A minibinder against Dps

How can a small helical protein grip a surface that mixes greasy side chains, acidic groups and exposed loop backbone? Covering nonpolar atoms is generally favourable, but polar groups stripped of water need new partners. That is the problem at this site on Dps, the DNA starvation/stationary phase protection protein from Alphaproteobacteria. All structures and outcomes here are computed, not measured in an assay.

Target sequence: MHQTRNTLSANIRAESVDLLNKHLASAIDLHGQLKQAHWNVRGPNFIALHGLFDKCAAEAETYSDLLAERARGLGGEAEGTVQRAAQFSGLLAYPLGVADGQEHVFAVSGALAAFGESAREAIDRAARLGDADTADLFTEISRNVDQQLWLVESHGAPQ

Starting binder, 63 residues: DDDDREIRREVMQLFREMIRSGDPDEAEAILEEILEKVGPDDPEIKRQVLSYYRVYMWFRRRR

Backbone model:
């Protein structure tokens, strides 16, 4: 932990930094999964899914930036390397060899749902730590992920 | 942890089989296998599995 004049206690800041870095790992992984889906999607809904997955990937990059910079502002280190993401991400592995656009929709929906649920639980954890601003950050991420999930999973209708 | 990563990969492969199945009995058997692999003692992986399962159920209802 780096020296700071931030008024949260060092113990609270350390706990929040750990929570933020865990989600930073998942957000970096999520970004990679969304880009994989964006590059590899095929089929009847190609142009809609290709564009939507890329928009979702851009948002995941925004989550990474928010999480990393909050960790830095609390006096912690942002642990955002690909190696750290591979080790500490909470997401299931994105499948390789996916050809069907509906299978991409399932895999992306699952990743967004899983990341969103973890972010929602982190709201409560940050609040219990006494870090309301970190709880607010996770609230913002959670709302945005819910909207992305809605847009993606709506492509799972039989049409 | 290498064991955690392997479980997460295996569970995703089982979800892929579940989606590709057109047979409700086969899908149910795969679900039971997923739940057995996850076990009761890892709340993080169980949470992720339940999130994916809710997505699977949503897709199944729309078919």
């Amino acid at each position: 932990m780096h020296q700071t004049r931030n008024t949260l206690s060092a113990n609270i800041r350390a706990e929040s930094v750990d929570l933020l870095n865990k989600h930073l790992a998942s957000a970096i992984d999520l970004h990679g999964q969304l880009k994989q889906a964006h590059w590899n999607v095929r089929g009847p809904n190609f142009i809609a899914l290709h564009g939507l997955f890329d928009k979702c990937a851009a948002e995941a990059e925004t989550y990474s930036d928010l999480l990393a910079e909050r960790a830095r502002g609390l006096g912690g280190e942002a642990e955002g390397t690909v190696q750290r993401a591979a080790q500490f991400s909470g997401l299931l592995a994105y499948p390789l060899g996916v050809a069907d656009g509906q299978e991409h929709v399932f895999a992306v929906s699952g990743a967004l749902a899983a990341f969103g649920e973890s972010a929602r639980e982190a709201i409560d954890r940050a609040a219990r730590l006494g870090d309301a601003d970190t709880a607010d950050l996770f609230t913002e991420i959670s709302r945005n992920v819910d909207q992305q999930l809605w847009l993606v999973e709506s492509h799972g209708a039989p049409q | 942890d290498d064991d955690d990563r392997e479980i997460r990969r295996e569970v995703m492969q089982l979800f892929r089989e579940m989606i590709r199945s057109g047979d409700p009995d086969e899908a149910e058997a795969i679900l039971e296998e997923i739940l057995e692999k996850v076990g009761p003692d890892d709340p993080e992986i169980k949470r992720q599995v339940l999130s994916y399962y809710r997505v699977y159920m949503w897709f199944r209802r729309r078919r």

Each mutant is made from and compared with the template, the best design so far, and replaces it only by improving on it.

Do R16N, W58K and F59W cost us anything in binding? Yes, predicted binding falls. In the template, Arg16 forms a salt bridge with target Glu103, while binder Trp58 and Phe59 cover target Glu153 and Phe106, respectively. The mutant cannot be placed reliably, so the cause is unclear.

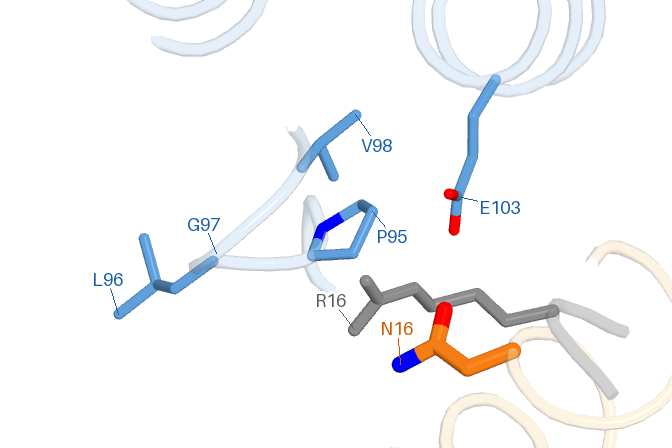
R16N overlaid on the template's pose, with the old side chain gray, the new one orange, and target residues including Leu96 and Glu103 blue. The close-ups each come from a single predicted structure, whose polar contacts are dashed; the text goes by what most predictions agree on, which may be fewer bonds.

How would you characterise the impact of F59V and R63Q on the bound state? It is predicted to be destabilised, and no dependable pose emerges. Binder Arg63 has no lasting contact, whereas Phe59 in helix 3 meets target Val105, Phe106 and Gly156, making valine the likelier cause.

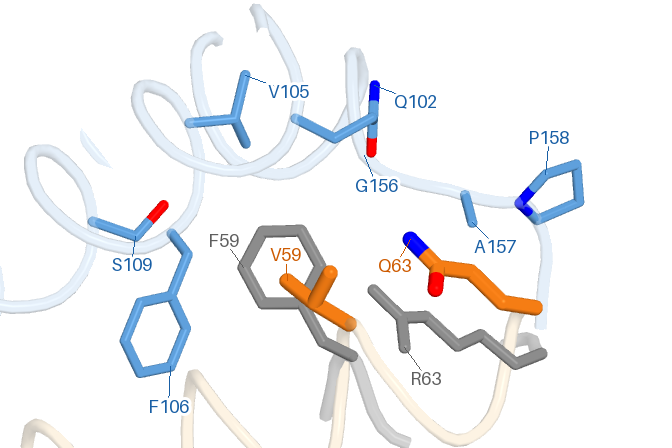
F59V and R63Q, with target Val105, Phe106 and Gly156.

How does R62M alter the interaction with the target? The predicted interaction is essentially unaltered, so the template stays. In this binder loop, methionine keeps arginine's contact with target Ala157 and adds Pro158, to no evident benefit.

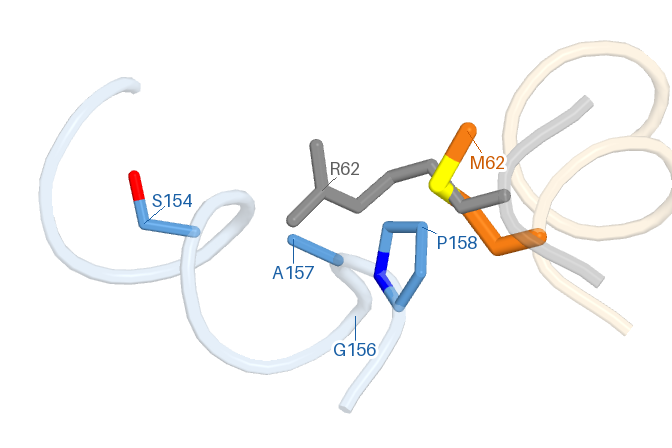
R62M, with target Ala157 and Pro158.

Does I19W cost any binding? No, it brings a large predicted gain and enters the template. Isoleucine in binder helix 1 reaches only target Phe106, while tryptophan also spans Gln102 and Glu103, so its broad ring probably buries more surface. Binder Tyr56 now meets target Phe106 too.

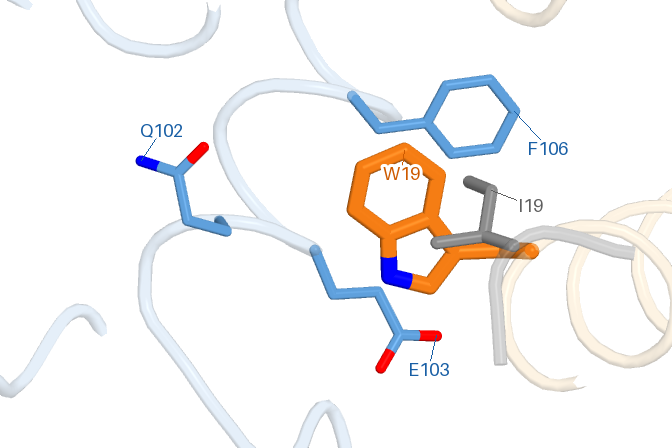
I19W, with target Gln102, Glu103 and Phe106.

What do R5M, R16Y and W19R do to the bound state? It is greatly destabilised in the prediction, with no trustworthy pose. In the template, Arg5 only grazes the target, Arg16 pairs with target Glu103, and Trp19 covers target Phe106. Replacing that tryptophan with a charge is a plausible cause, though it is not tested alone.

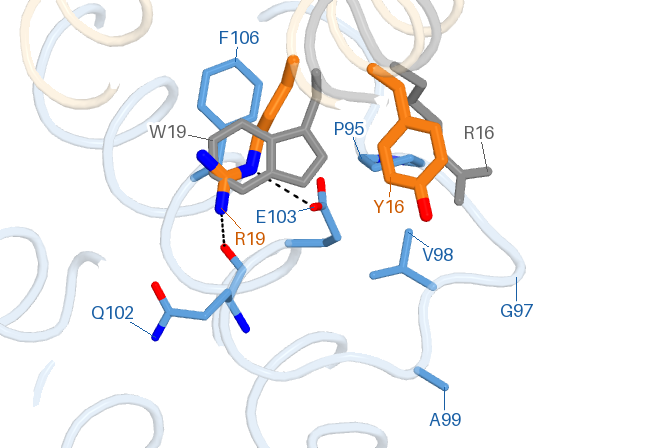
R16Y and W19R, with target Pro95, Glu103 and Phe106.

How do R16G, I45D and R62K alter the interaction? The predicted interaction is sharply diminished, and the pose is uncertain. Binder Ile45 and Arg62 make only glancing contacts. Glycine removes the side chain that meets target Pro95 and Glu103, and both glycine and aspartate may weaken the binder's helices.

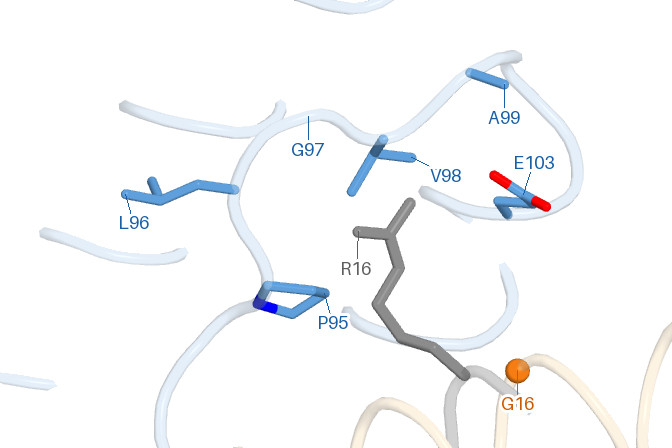
R16G, with target Pro95, Leu96 and Glu103.

Is there a binding cost to Y56N? Yes, a large one is predicted. Binder Tyr56 in helix 3 rests against target Phe106. The mutant has no reliable pose, but small, polar asparagine is presumably a poor replacement for that aromatic ring.

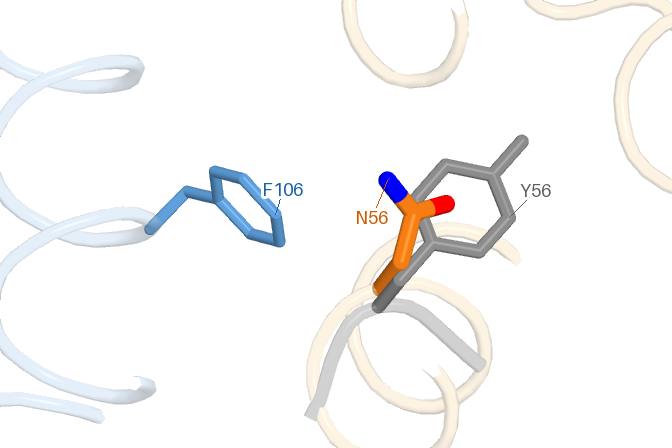
Y56N, with target Phe106.

How do R16F and R47H affect the bound state? The modelled complex is destabilised. Binder Phe16 spreads onto target Val98, Phe106 and Ala107 but gives up the Glu103 salt bridge and Leu96 backbone bond. Binder His47 trades a salt bridge with target Glu121 for hydrogen bonds. Broader contact apparently does not guarantee a gain.

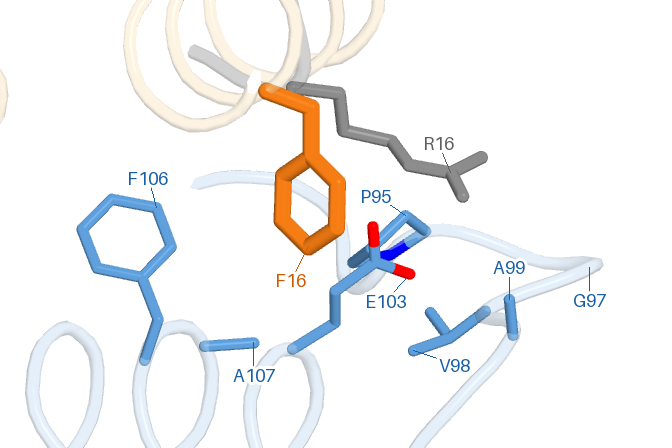
R16F, with target Pro95, Val98, Glu103 and Phe106.

How do Y52S and R62K alter the interaction? It is predicted to be greatly diminished, leaving no clear pose. Binder Tyr52 in helix 3 lies across target Leu92, Gly110 and Ala114 and hydrogen-bonds to the Ala111 backbone. Binder Arg62 only brushes the target, so serine's short reach is the likelier problem.

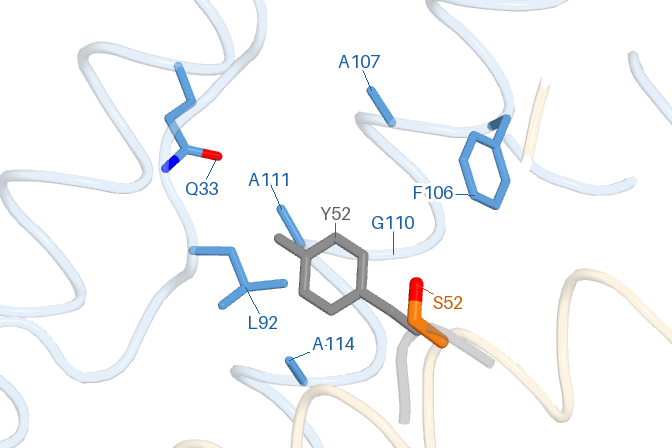
Y52S overlaid on the template's pose, with target Leu92, Gly110, Ala111 and Ala114.

Do F15L and F59N cost any binding? Yes, predicted binding drops. Binder Phe15 presses on target Leu92 and Phe106, which leucine only skims. Binder Asn59 loses phenylalanine's contacts, including target Val105 and Phe106, and just grazes Pro158. Both substitutions probably loosen the nonpolar packing.

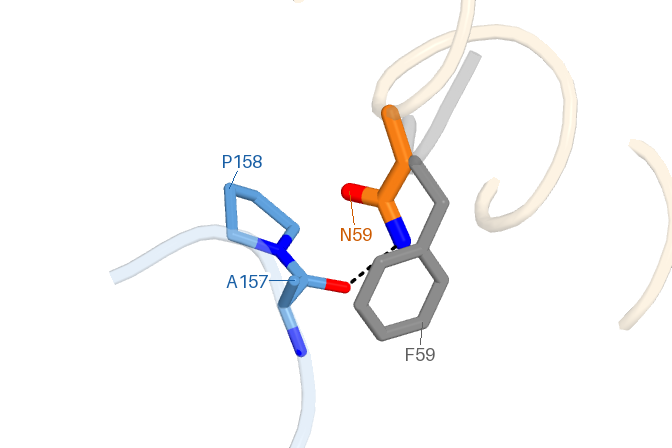
F59N, with the template overlaid on the mutant's pose, beside target Ala157 and Pro158.

What is the impact of R16M and S51Q on the bound state? It is predicted to be stabilised, and both join the template. Binder Met16 lies against target Pro95, Glu103 and Phe106, while binder Arg20 takes over the Glu103 salt bridge. Binder Gln51 keeps serine's hydrogen bond to target Glu117 and adds packing there. Either substitution could be responsible.

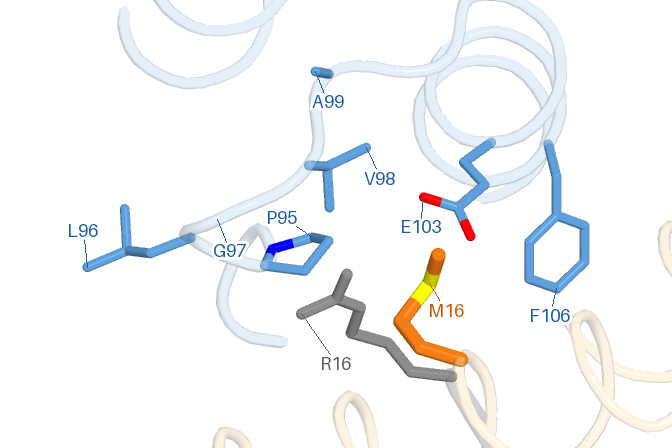
R16M, with target Pro95, Glu103 and Phe106.

How does M12A change the interaction? The modelled interaction is much diminished. Methionine in binder helix 1 spans target loop residues Leu92, Ala93 and Pro95. Alanine reaches only Ala93, probably leaving this nonpolar patch poorly covered.

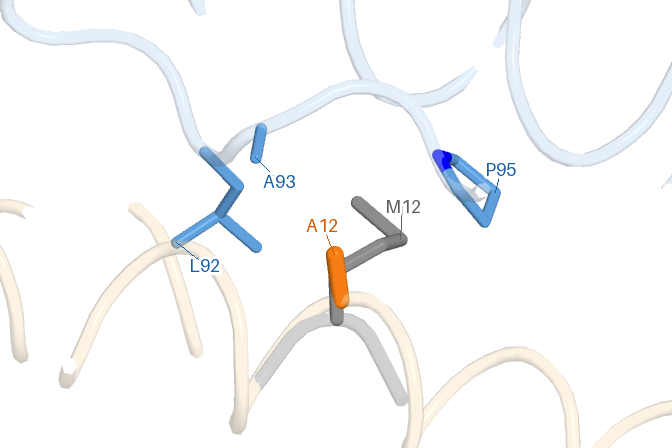
M12A, with target Leu92, Ala93 and Pro95.

Do D3I, W58R and F59L cost us any binding? No, predicted binding improves, and all three enter the template. Binder position 3 stays clear of the target, and Arg58, like tryptophan, only brushes target Glu153. Binder Leu59 keeps just target Gly156 among phenylalanine's partners. The contacts do not explain the gain, although a positive charge near Glu153 may help.

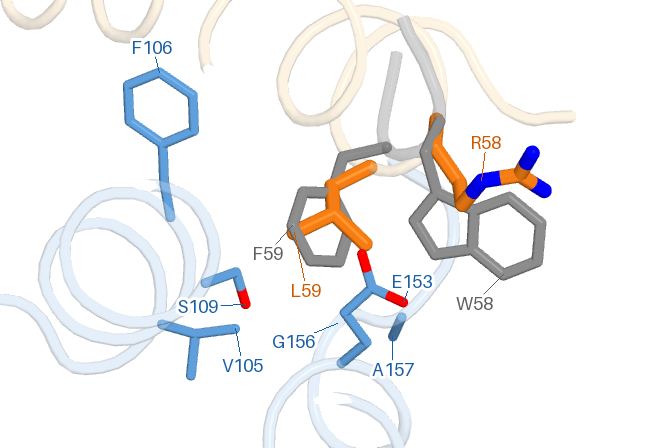
F59L and W58R, with target Phe106, Glu153 and Gly156.

How does F15L alone affect the bound state? The computed complex is destabilised. Phenylalanine in binder helix 1 bridges target Leu92 and Phe106, whereas leucine meets only Phe106, suggesting that it takes the larger ring to span both.

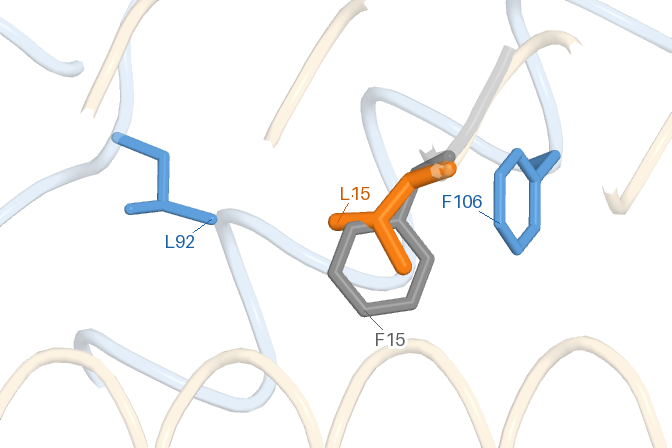
F15L, with target Leu92 and Phe106.

How do P40E and Y56F alter the interaction? The predicted interaction is diminished. Binder loop position 40 has no lasting target contact either way, and both rings at position 56 meet target Phe106. The contacts leave the loss unexplained, though the tyrosine hydroxyl or proline's rigidity might matter.

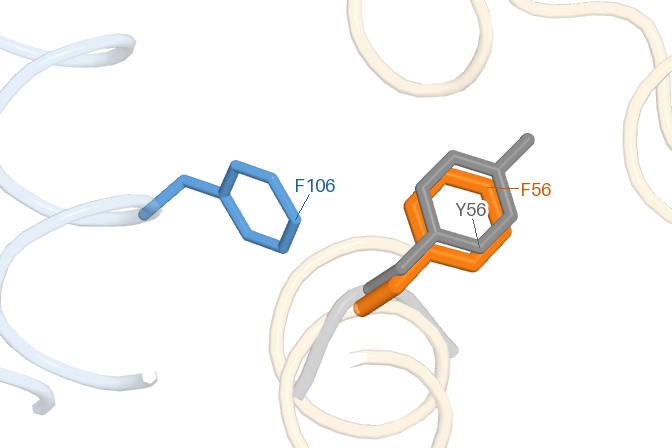
Y56F, with target Phe106.

Is there a binding cost to R8K and Q48A? No, a gain is predicted, and both join the template. Binder Lys8 hydrogen-bonds to the backbone of target Ser89 in place of Gly90 and Leu91, and lies along Leu91 and Leu92. Binder Ala48 gives up glutamine's bond to target Gly90 but still meets Leu92. Together, the smaller side chains may fit this loop better.

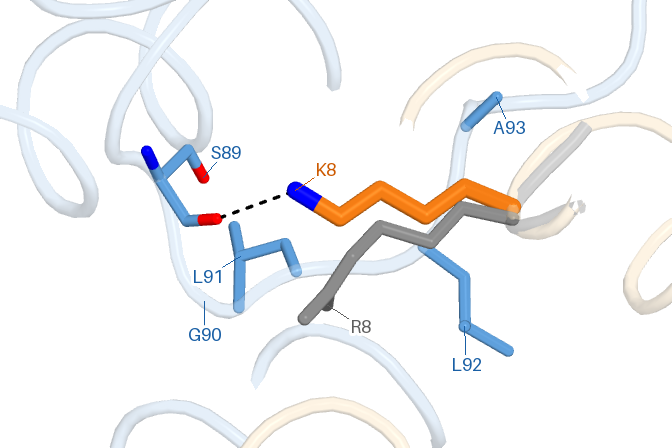
R8K, with target Ser89, Gly90, Leu91 and Leu92.

What do R9T and R62M do to the bound state? It is about the same in the prediction, so the template stays. Binder Thr9 loosens arginine's contact with target Ala93, and binder position 62 shifts from target Gln159 to Gly156 and Ala157. These contacts seem to matter little.

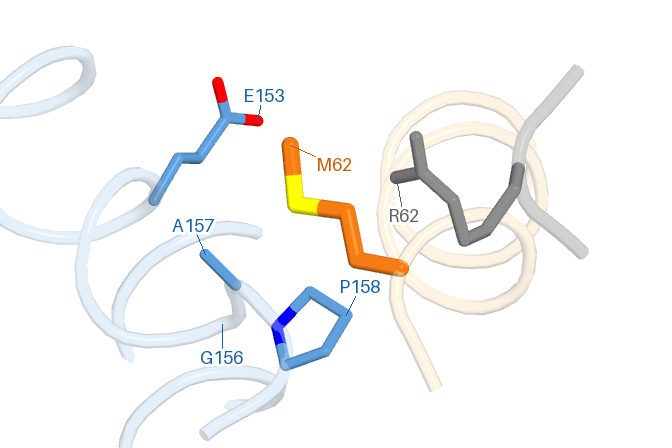
R62M, with the template overlaid on the mutant's pose, beside target Gly156 and Ala157.

How do W19D and Y56V change the interaction? It is severely diminished in the model. Both new side chains still touch target Phe106, but Asp19 loses target Gln102, and binder Tyr52 loses target Phe106 and Ala107. Removing two rings probably uncovers the nonpolar patch, and aspartate may also repel target Glu103.

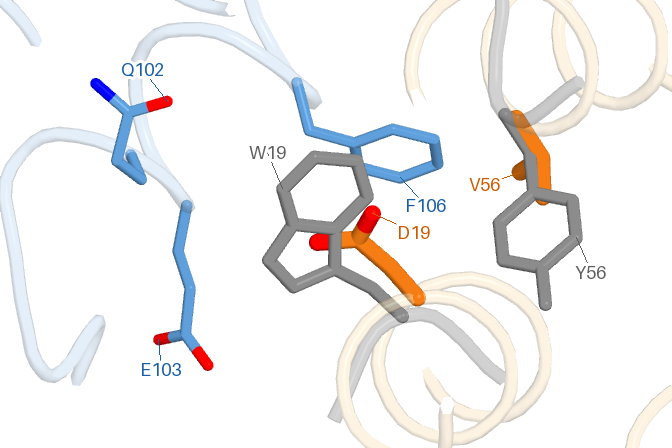
W19D and Y56V, with target Gln102, Glu103 and Phe106.

Do L31Y, K46R and R62M cost any binding? No, predicted binding holds about level, and the template stays. Binder positions 31 and 46 make no lasting target contact before or after. Binder Met62 exchanges target Gln159 for Ala157 and Pro158, again without clear benefit.

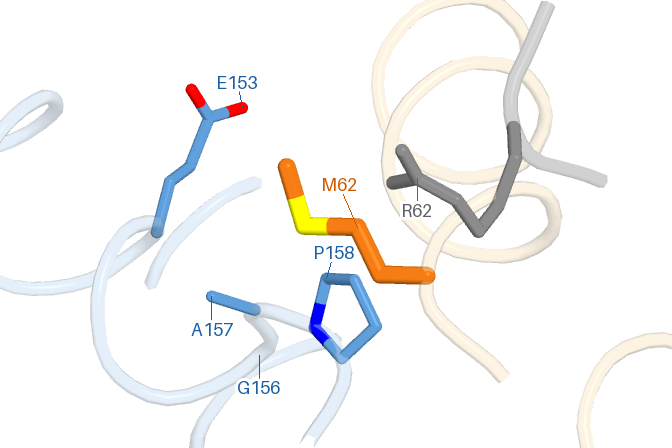
R62M, with the template overlaid on the mutant's pose, beside target Ala157 and Pro158.

The best design carries D3I, R8K, R16M, I19W, Q48A, S51Q, W58R and F59L. It is predicted to bind far better than the starting binder, and its interface is modelled with confidence.

Final binder: DDIDREIKREVMQLFMEMWRSGDPDEAEAILEEILEKVGPDDPEIKRAVLQYYRVYMRLRRRR

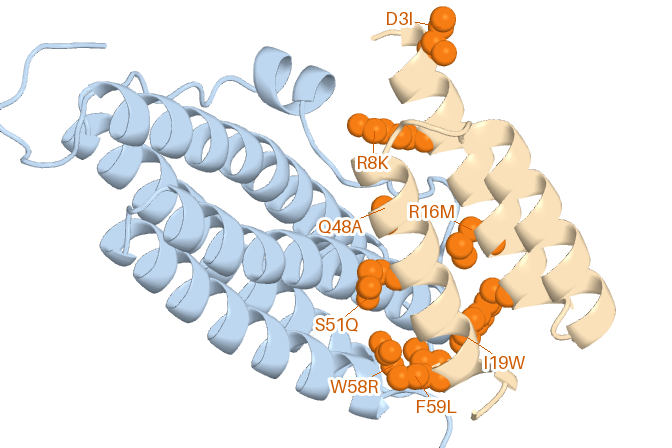
The final complex, with the target pale blue, the binder pale orange, and side chains that differ from the start as orange spheres.

The predictions favour a binder whose helices 1 and 3 cover target Leu92, Pro95 and Phe106 with large, mostly nonpolar side chains. That means methionine at binder positions 12 and 16 and aromatic rings at Phe15, Trp19, Tyr52 and Tyr56, with Tyr52 also hydrogen-bonding to target backbone. Around this core, the best model pairs opposite charges: binder Arg20, Arg47 and Arg58 with target Glu103, Glu121 and Glu153, and binder Glu44 with target Lys22. Binder Lys8, Met16, Ala48, Gln51, Arg58 and Leu59 are favoured only as parts of combined substitutions, while arginine and methionine serve about equally at position 62. Above all, the predictions favour keeping the core large, avoiding smaller or charged side chains at binder positions 12, 15, 19, 52 and 56.